Target, an RNA binding protein from Staphylococcus saccharolyticus: MLSGKQMRYLRSLAHKIDPTFHVGKGGMNGNMTKQINEILKNHELVKIHILQNNFDDKNDLAQELASATQSELVQVIGSMIVLYKEVENNKEITLP

Starting design, a 74-residue minibinder: MEVIADEEFPGGFYIFAMAEFDENTDEWIVQVEVGNDPEPGEPPPPELLRRAREIALRFAREQPQRVRTEFFLN

This is the structural model for those sequences.
């Protein structure tokens, strides 16, 4: 569980990263969860781009992604979702 | 995604604002948060609310595209 200050720090780091995963009109599935989990093993922050979402609530999708990957939901803004998960090896982020 | 304000004030208050251009809607999304880390939910002084609105307005004036602003109180 992250503090408000820690969350804001993570959001400030997220502006420098490019999306590494895209979510299409079909929403979330098990393959997607596995792929995001593989990214999170090597990178503590992941930025996800939602390609289209006229019928989906982005906040609900973001919460589902965070829950399924056992990660923290850092940001939902525009078409972007940012997730954070602490790794034990190869830590890149020092939280305040 | 850009940090457009990261300001701290007496009493533990802060203003944190981000902007992201949404290519799906061709608009900037600005999120402005005003809060208090030691005392979450503490009502901010009216001056901070005014400053938070000014930050969003200043950013919007600098953009040719449409800007949608979302305000949050913590």

The target's site had a basic helical edge (Lys5, Arg8, Arg11), a largely nonpolar strand surface (Ile77, Met80, Val82), and a polar rim around His49, Ser79 and Lys58. The binder met it with a β-sheet and adjoining loops. All structures and binding outcomes were computed, not measured. Every swap was made in the binder's current lead, initially the starting design.

## Mutant 1

Asp22→Tyr, Gln31→Tyr and Asp37→Gln came together. The aspartates had formed salt bridges with target Lys58 and Arg8, respectively, while Gln31 hydrogen-bonded to the target's Val76 backbone. The mutant was predicted to bind far worse and had no reliable docked structure. Removing acids from both ends of the site may have contributed.

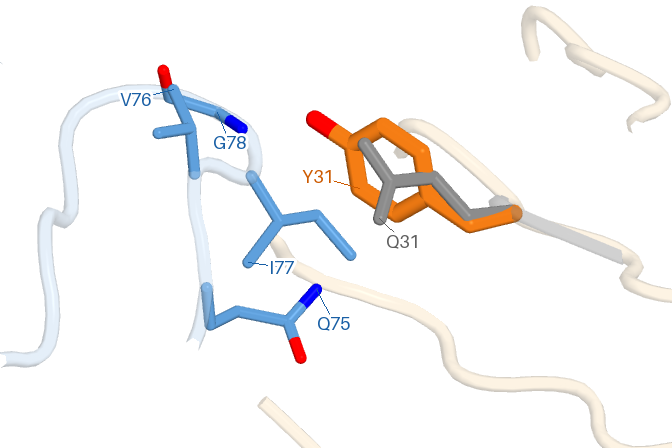
Gln31→Tyr overlaid on the lead's pose near target Val76 and Ile77, with the old side chain gray, the new orange and target residues blue. In every panel, a dashed line is a polar contact in that particular model; the text follows the consensus of the predictions, so the two can differ.

## Mutant 2

Met1→Ser changed a residue nestled among target Ala14, His15, Lys47, Ile77, Met80 and Val82. Phe16→Leu and Glu20→Asn replaced side chains lying against target Arg8/Arg11 and Ile77/Met80, respectively. A weaker binder was expected, and its placement was uncertain. Small, polar serine probably could not replace methionine's broad packing.

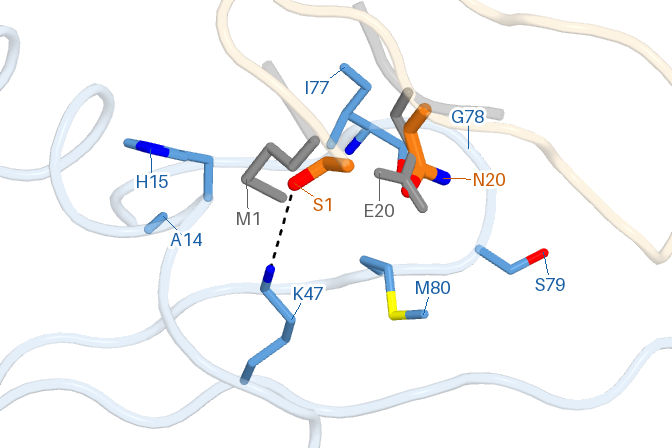
Met1→Ser and Glu20→Asn near target His15, Ile77 and Met80.

## Mutant 3

Met18→Pro altered a contact with target Arg11, and Gln31→Met replaced the amide bonded to target Val76. Binding was predicted to be much worse, with no dependable pose. Proline lacks the backbone NH used in strand pairing, so the binder's sheet may have suffered.

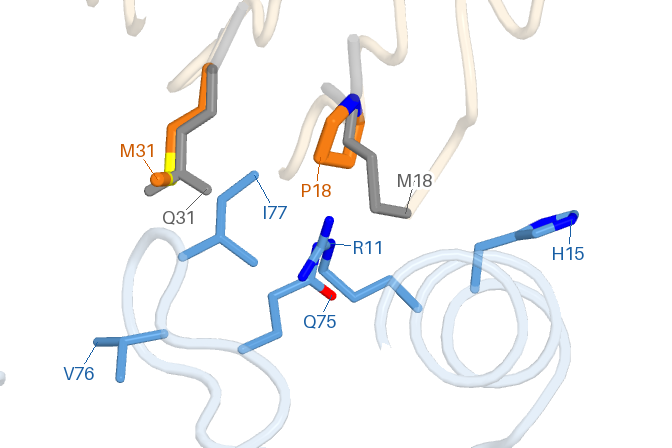
Gln31→Met and Met18→Pro near target Arg11 and Val76.

## Mutant 4

Gln31→Met recurred with Met18→Ile and Asn24→Lys. Asn24 had hydrogen-bonded to target Ser79 and the Ile50 backbone. This combination was expected to be a far weaker binder, and no convincing complex emerged. Both amides were gone, and lysine may have been unwelcome near target Lys58.

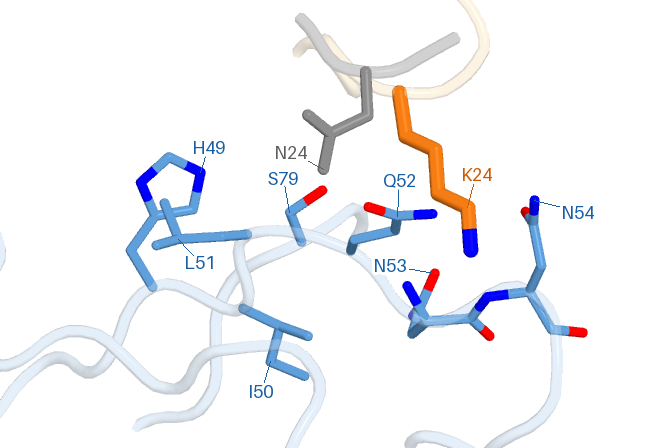
Asn24→Lys overlaid on the lead's pose near target Ile50 and Ser79.

## Mutant 5

Glu8→Arg, at a position without lasting contact, joined Phe16→Ile, beside the target's arginines, and Asp22→Leu, opposite target Lys58. The mutant was predicted to bind much worse and lacked a settled pose. Its added positive charge plausibly clashed with this basic surface.

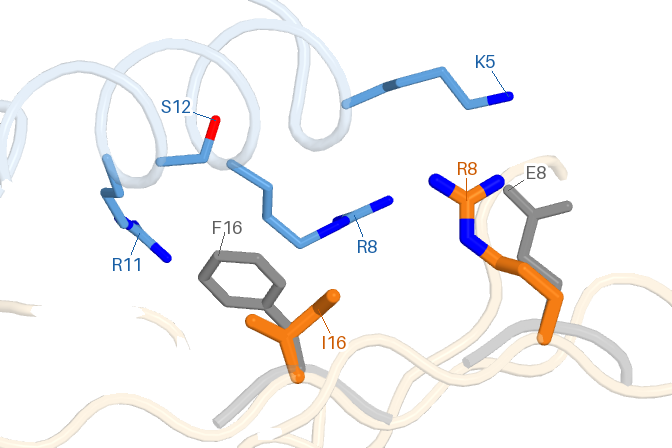
Phe16→Ile and Glu8→Arg overlaid on the lead's pose near target Arg8 and Arg11.

## Mutant 6

Ile29→Val trimmed a residue resting on target Ile77 and Gly78; Gln31→Met and Asp37→Asn changed the partners of target Val76 and Arg8. A much weaker binder was expected, with docking unresolved. Methionine cannot reproduce glutamine's hydrogen bonding, nor asparagine a salt bridge, so either loss could have mattered.

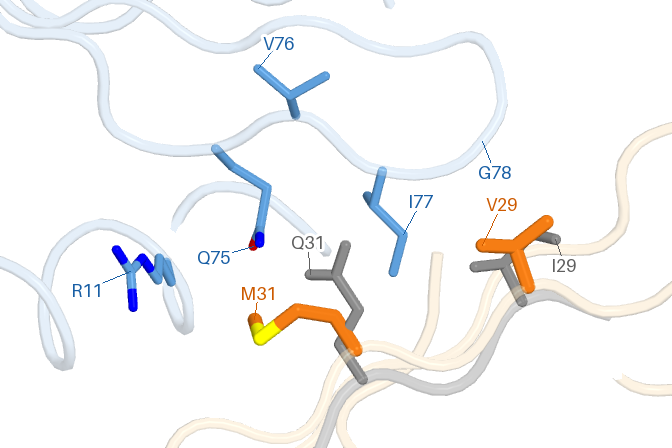
Gln31→Met and Ile29→Val near target Val76, Ile77 and Gly78.

## Mutant 7

Tyr14→Phe removed the hydroxyl from a residue hydrogen-bonded to target Arg8, and Glu33→Ile replaced the acid paired with target Arg11. The pair was predicted to bind worse. Both new side chains still leaned on their arginines, but without the polar bonds. Packing alone apparently did not suffice, even with a new salt bridge from binder Glu8 to target Arg8.

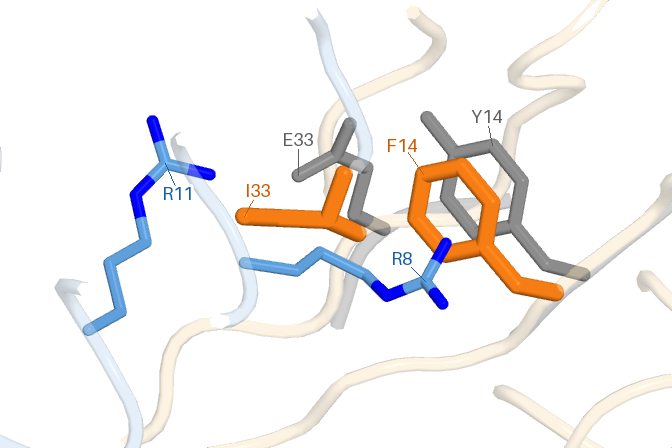
Glu33→Ile and Tyr14→Phe beside target Arg8 and Arg11.

## Mutant 8

Tyr14→Trp enlarged the ring against target Arg8, while Asp22→Ser changed the residue bonded to target Lys58 and Ser79. Predicted binding was far worse, and the binder could not be placed reliably. Serine's lack of charge and tryptophan's different shape were both possible causes.

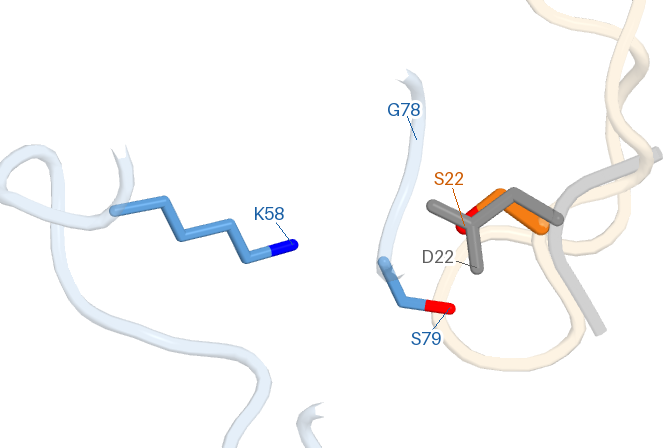
Asp22→Ser near target Lys58, Gly78 and Ser79.

## Mutant 9

Tyr14→Arg and Asp37→Tyr replaced partners of target Arg8, and Asp22→Pro replaced that of target Lys58. The mutant was expected to be a far weaker binder, with no trustworthy pose. Arginine facing arginine, lost acids and a strand proline could each have hurt.

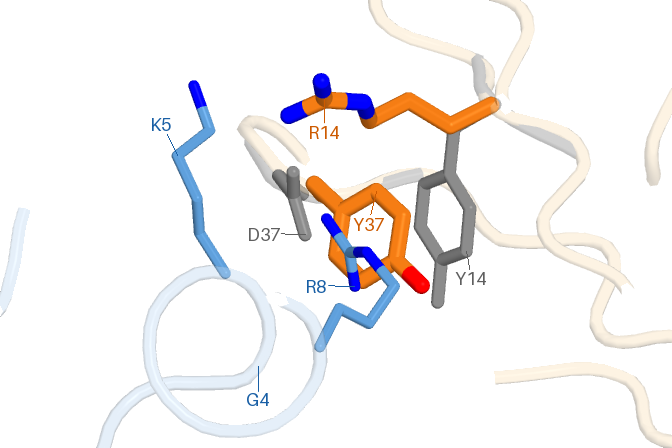
Asp37→Tyr and Tyr14→Arg overlaid on the lead's pose near target Lys5 and Arg8.

## Mutant 10

Glu2→Asp shortened a residue grazing target His15. Tyr14→Asp and Asp22→Ala accompanied it, opposite target Arg8 and Lys58. The trio was predicted to bind much worse, and its orientation remained unclear. An acid near the arginine apparently could not offset losing the ring and the lysine's partner.

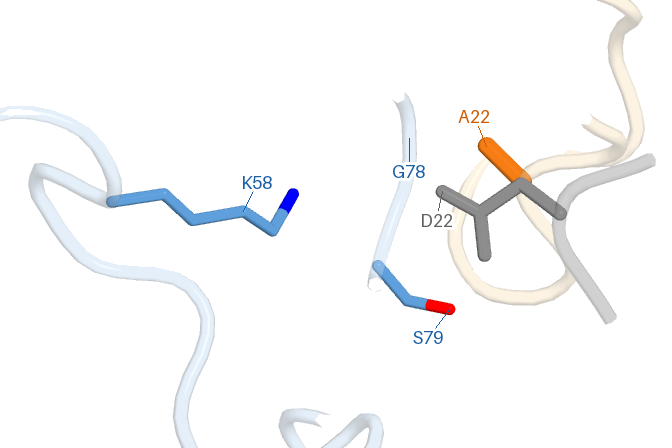
Asp22→Ala near target Lys58 and Ser79.

## Mutant 11

Met1→Leu changed the residue tucked between the target's helix and strands, while Tyr14→Phe and Glu33→Leu changed those bonded to target Arg8 and Arg11. A far weaker binder was expected, and no credible pose appeared. The arginines again lost polar partners, and branched leucine may have fitted less well than flexible methionine.

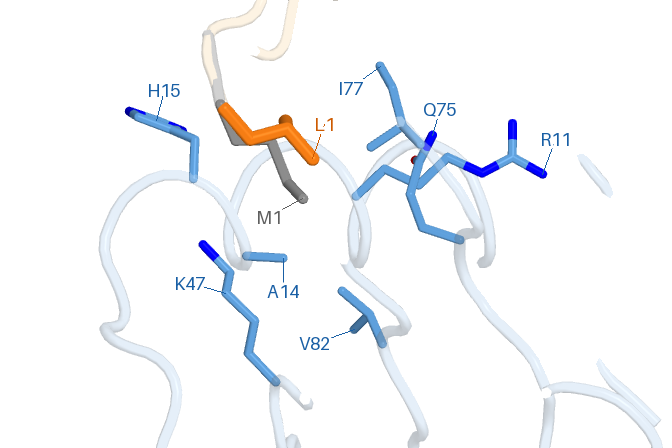
Met1→Leu overlaid on the lead's pose near target His15, Ile77 and Val82.

## Mutant 12

Glu20→Gly removed a side chain lying on target Ile77 and Met80, and Glu23→Asp shortened a loop residue without lasting contact. This mutant was predicted to bind better and became the current lead.

Gly20 only brushed the target, but Asp23 hydrogen-bonded to target His49 and, through its backbone, to Ser79. Binder Phe21 also gained a backbone-to-backbone bond with target Ser79, although Asp22 and Asn24 each lost a hydrogen bond. Clearing a charged side chain from a nonpolar patch may have let the backbones approach, though neither swap was tested alone.

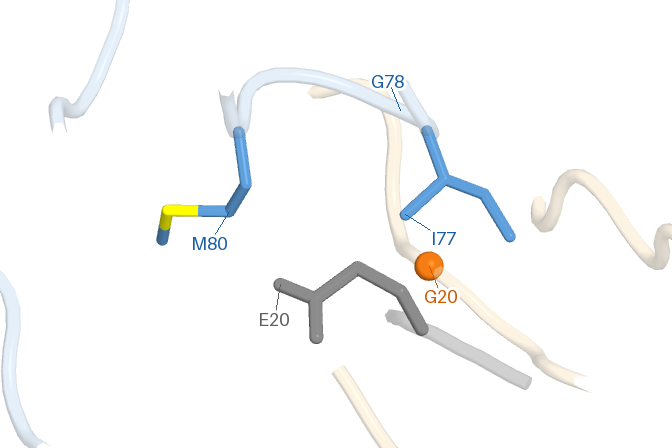
Glu20→Gly beside target Ile77, Gly78 and Met80.

## Mutant 13

Val3→Met lengthened a residue touching target Ser12 and His15, Ile29→Val shortened one on target Ile77, and Leu57→Ala changed a helix position with no lasting target contact. The result was expected to be a stronger binder, and all three swaps were carried forward.

Met3 kept the same partners, Val29 touched target Ile77 and Gly78, and binder Met1 and Met18 gained packing on target Met80 and Gln75, respectively. A snugger nonpolar fit may have outweighed some lost polar bonds, but no single swap could be credited.

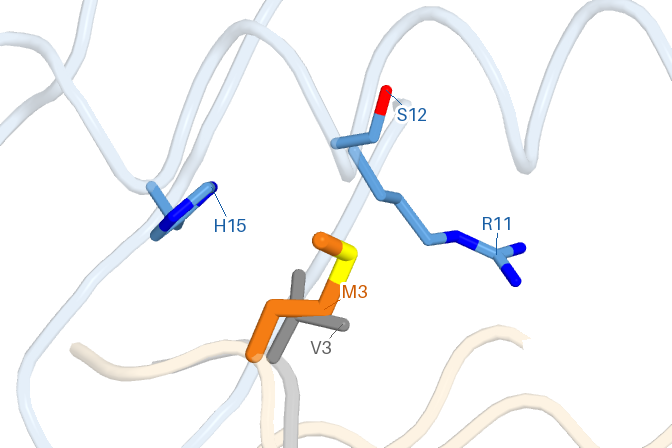
Val3→Met beside target Ser12 and His15.

## Mutant 14

Gly20→Glu and Val29→Ile restored the original residues over target Ile77, while Asn24→Val changed a light contact with the target's Leu51–Asn53 loop. Binding was predicted to be worse. Glu20 again rested on target Ile77 and Met80, Val24 made little contact, and binder Met1 lost target Ala14 and Val82. The added bulk may have shifted the sheet.

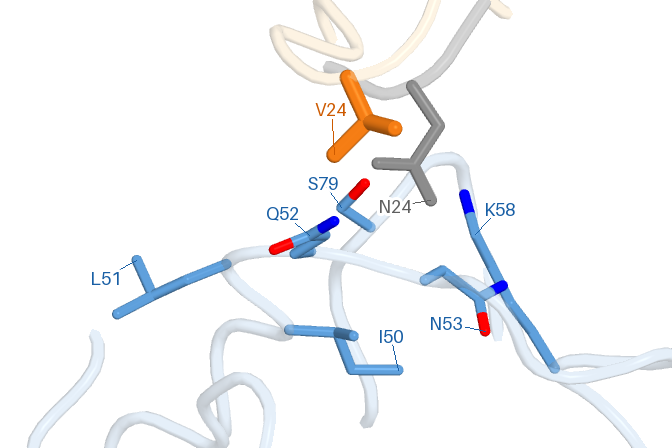
Asn24→Val near target Leu51, Gln52 and Asn53.

## Mutant 15

Glu2→Gln and Asn24→Gln changed residues skimming target His15 and the Leu51–Asn53 loop, respectively. The mutant was predicted to bind about equally well, and the lead stayed. Gln2 remained marginal, while Gln24 hydrogen-bonded to target Lys58 and the backbones of Gln52 and Asn54. Such rim bonds may merely have replaced bonds to water.

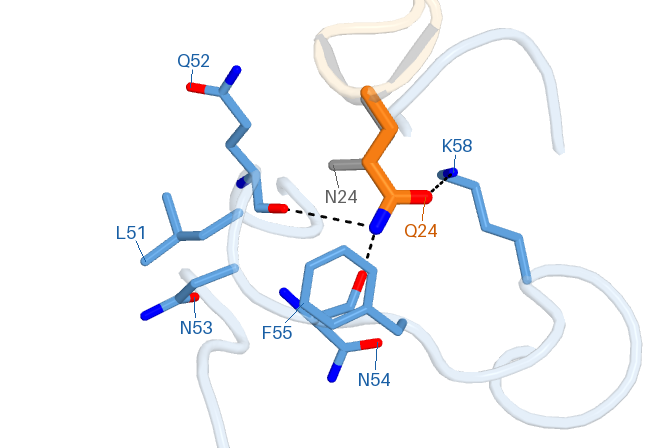
Asn24→Gln beside target Gln52, Asn54 and Lys58.

## Mutant 16

Met18→Leu altered packing on target His15 and Gln75, and Asp22→Gly removed the partner of target Lys58. A weaker binder was expected. Leu18 touched target Arg11 and Gln75, Gly22 barely reached the surface, and binder Met1 lost target Lys47 and Met80. The missing salt bridge was a likely contributor.

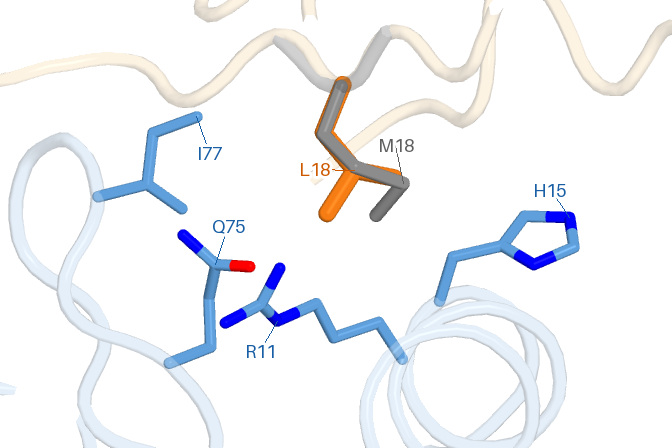
Met18→Leu near target Arg11, His15 and Gln75.

## Mutant 17

Tyr14→Trp and Met18→Arg changed residues against target Arg8 and His15/Gln75, respectively; Asp23→Asn neutralized the partner of target His49. The mutant was predicted to bind far worse, without a well-defined complex. Repulsion between the new arginine and target Arg11 was one possible reason.

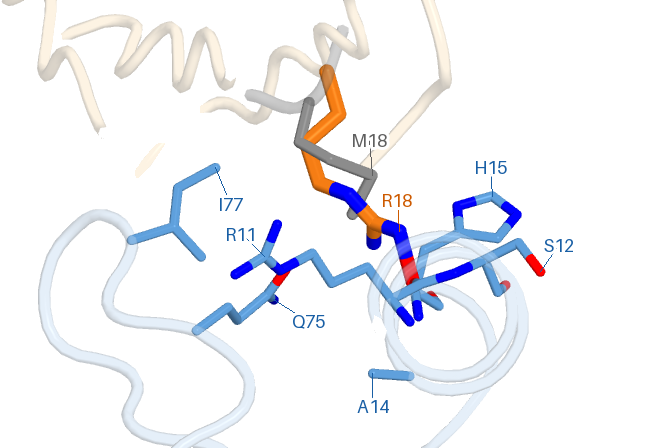
Met18→Arg near target Arg11, His15 and Gln75.

## Mutant 18

Met1→Gln put an amide in place of the broadly packed methionine, and Asp23→Glu lengthened the acid at target His49. The pair was expected to be a weaker binder. Glu23 preserved its predecessor's hydrogen bonds, but Gln1 made no lasting contact, and binder Met3 left target Ser12 and His15. This pointed to the loss of a hydrophobic anchor.

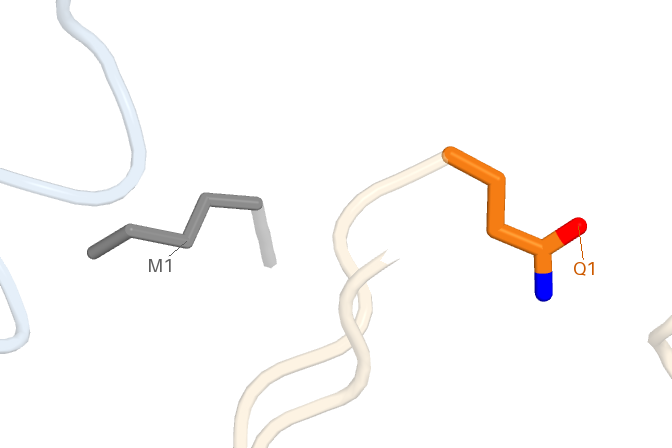
Met1→Gln, with the old binder overlaid on the new pose and no target residue near enough to draw.

## Mutant 19

Glu2→His and Gly20→Leu replaced residues in faint contact with target His15 and Ile77/Gly78, respectively. Binding was predicted to be much worse. His2 made no lasting contact. Leu20 packed on target Ile77 and Met80, but binder Met1 lost target Ile77 and Val82, and Tyr14 lost its hydrogen bond to target Arg8. As with glutamate, bulk at position 20 may have displaced more useful contacts.

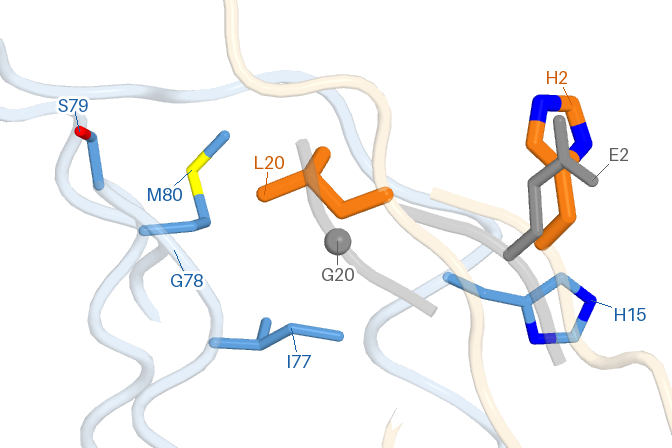
Gly20→Leu and Glu2→His near target His15, Ile77 and Met80.

## What the target favored

The best design was mutant 13, carrying Val3→Met, Glu20→Gly, Glu23→Asp, Ile29→Val and Leu57→Ala. It had a confidently modelled interface and was predicted to bind far better than the start.

Final design: MEMIADEEFPGGFYIFAMAGFDDNTDEWVVQVEVGNDPEPGEPPPPELLRRAREIAARFAREQPQRVRTEFFLN

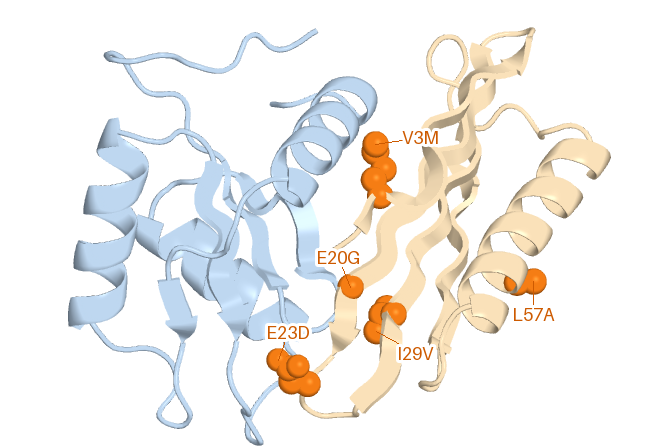
The final complex, with the target pale blue, the binder pale orange and side chains differing from the start as orange spheres.

Because swaps always came in groups, each preference was an inference. The predictions favored flexible hydrophobic packing from binder Met1, between the target's helix and strands, supported by Met3 and Met18. Over target Ile77 they favored compact Gly20 and Val29, with Gln31 bonded to the target's Val76 backbone.

Along the basic edge, they favored binder rings Tyr14 and Phe16 against the arginines, and acids Glu33 and Asp37 opposite target Arg11 and Arg8. At the polar rim, they favored binder Asp22 for target Lys58, an acid at position 23 for target His49, and backbone bonds to target Ser79.

They disfavored removing those acids or the Tyr14 hydroxyl, adding positive charge or strand prolines, replacing Met1, and putting bulk at position 20. Extra hydrogen bonds from position 24 brought no predicted gain.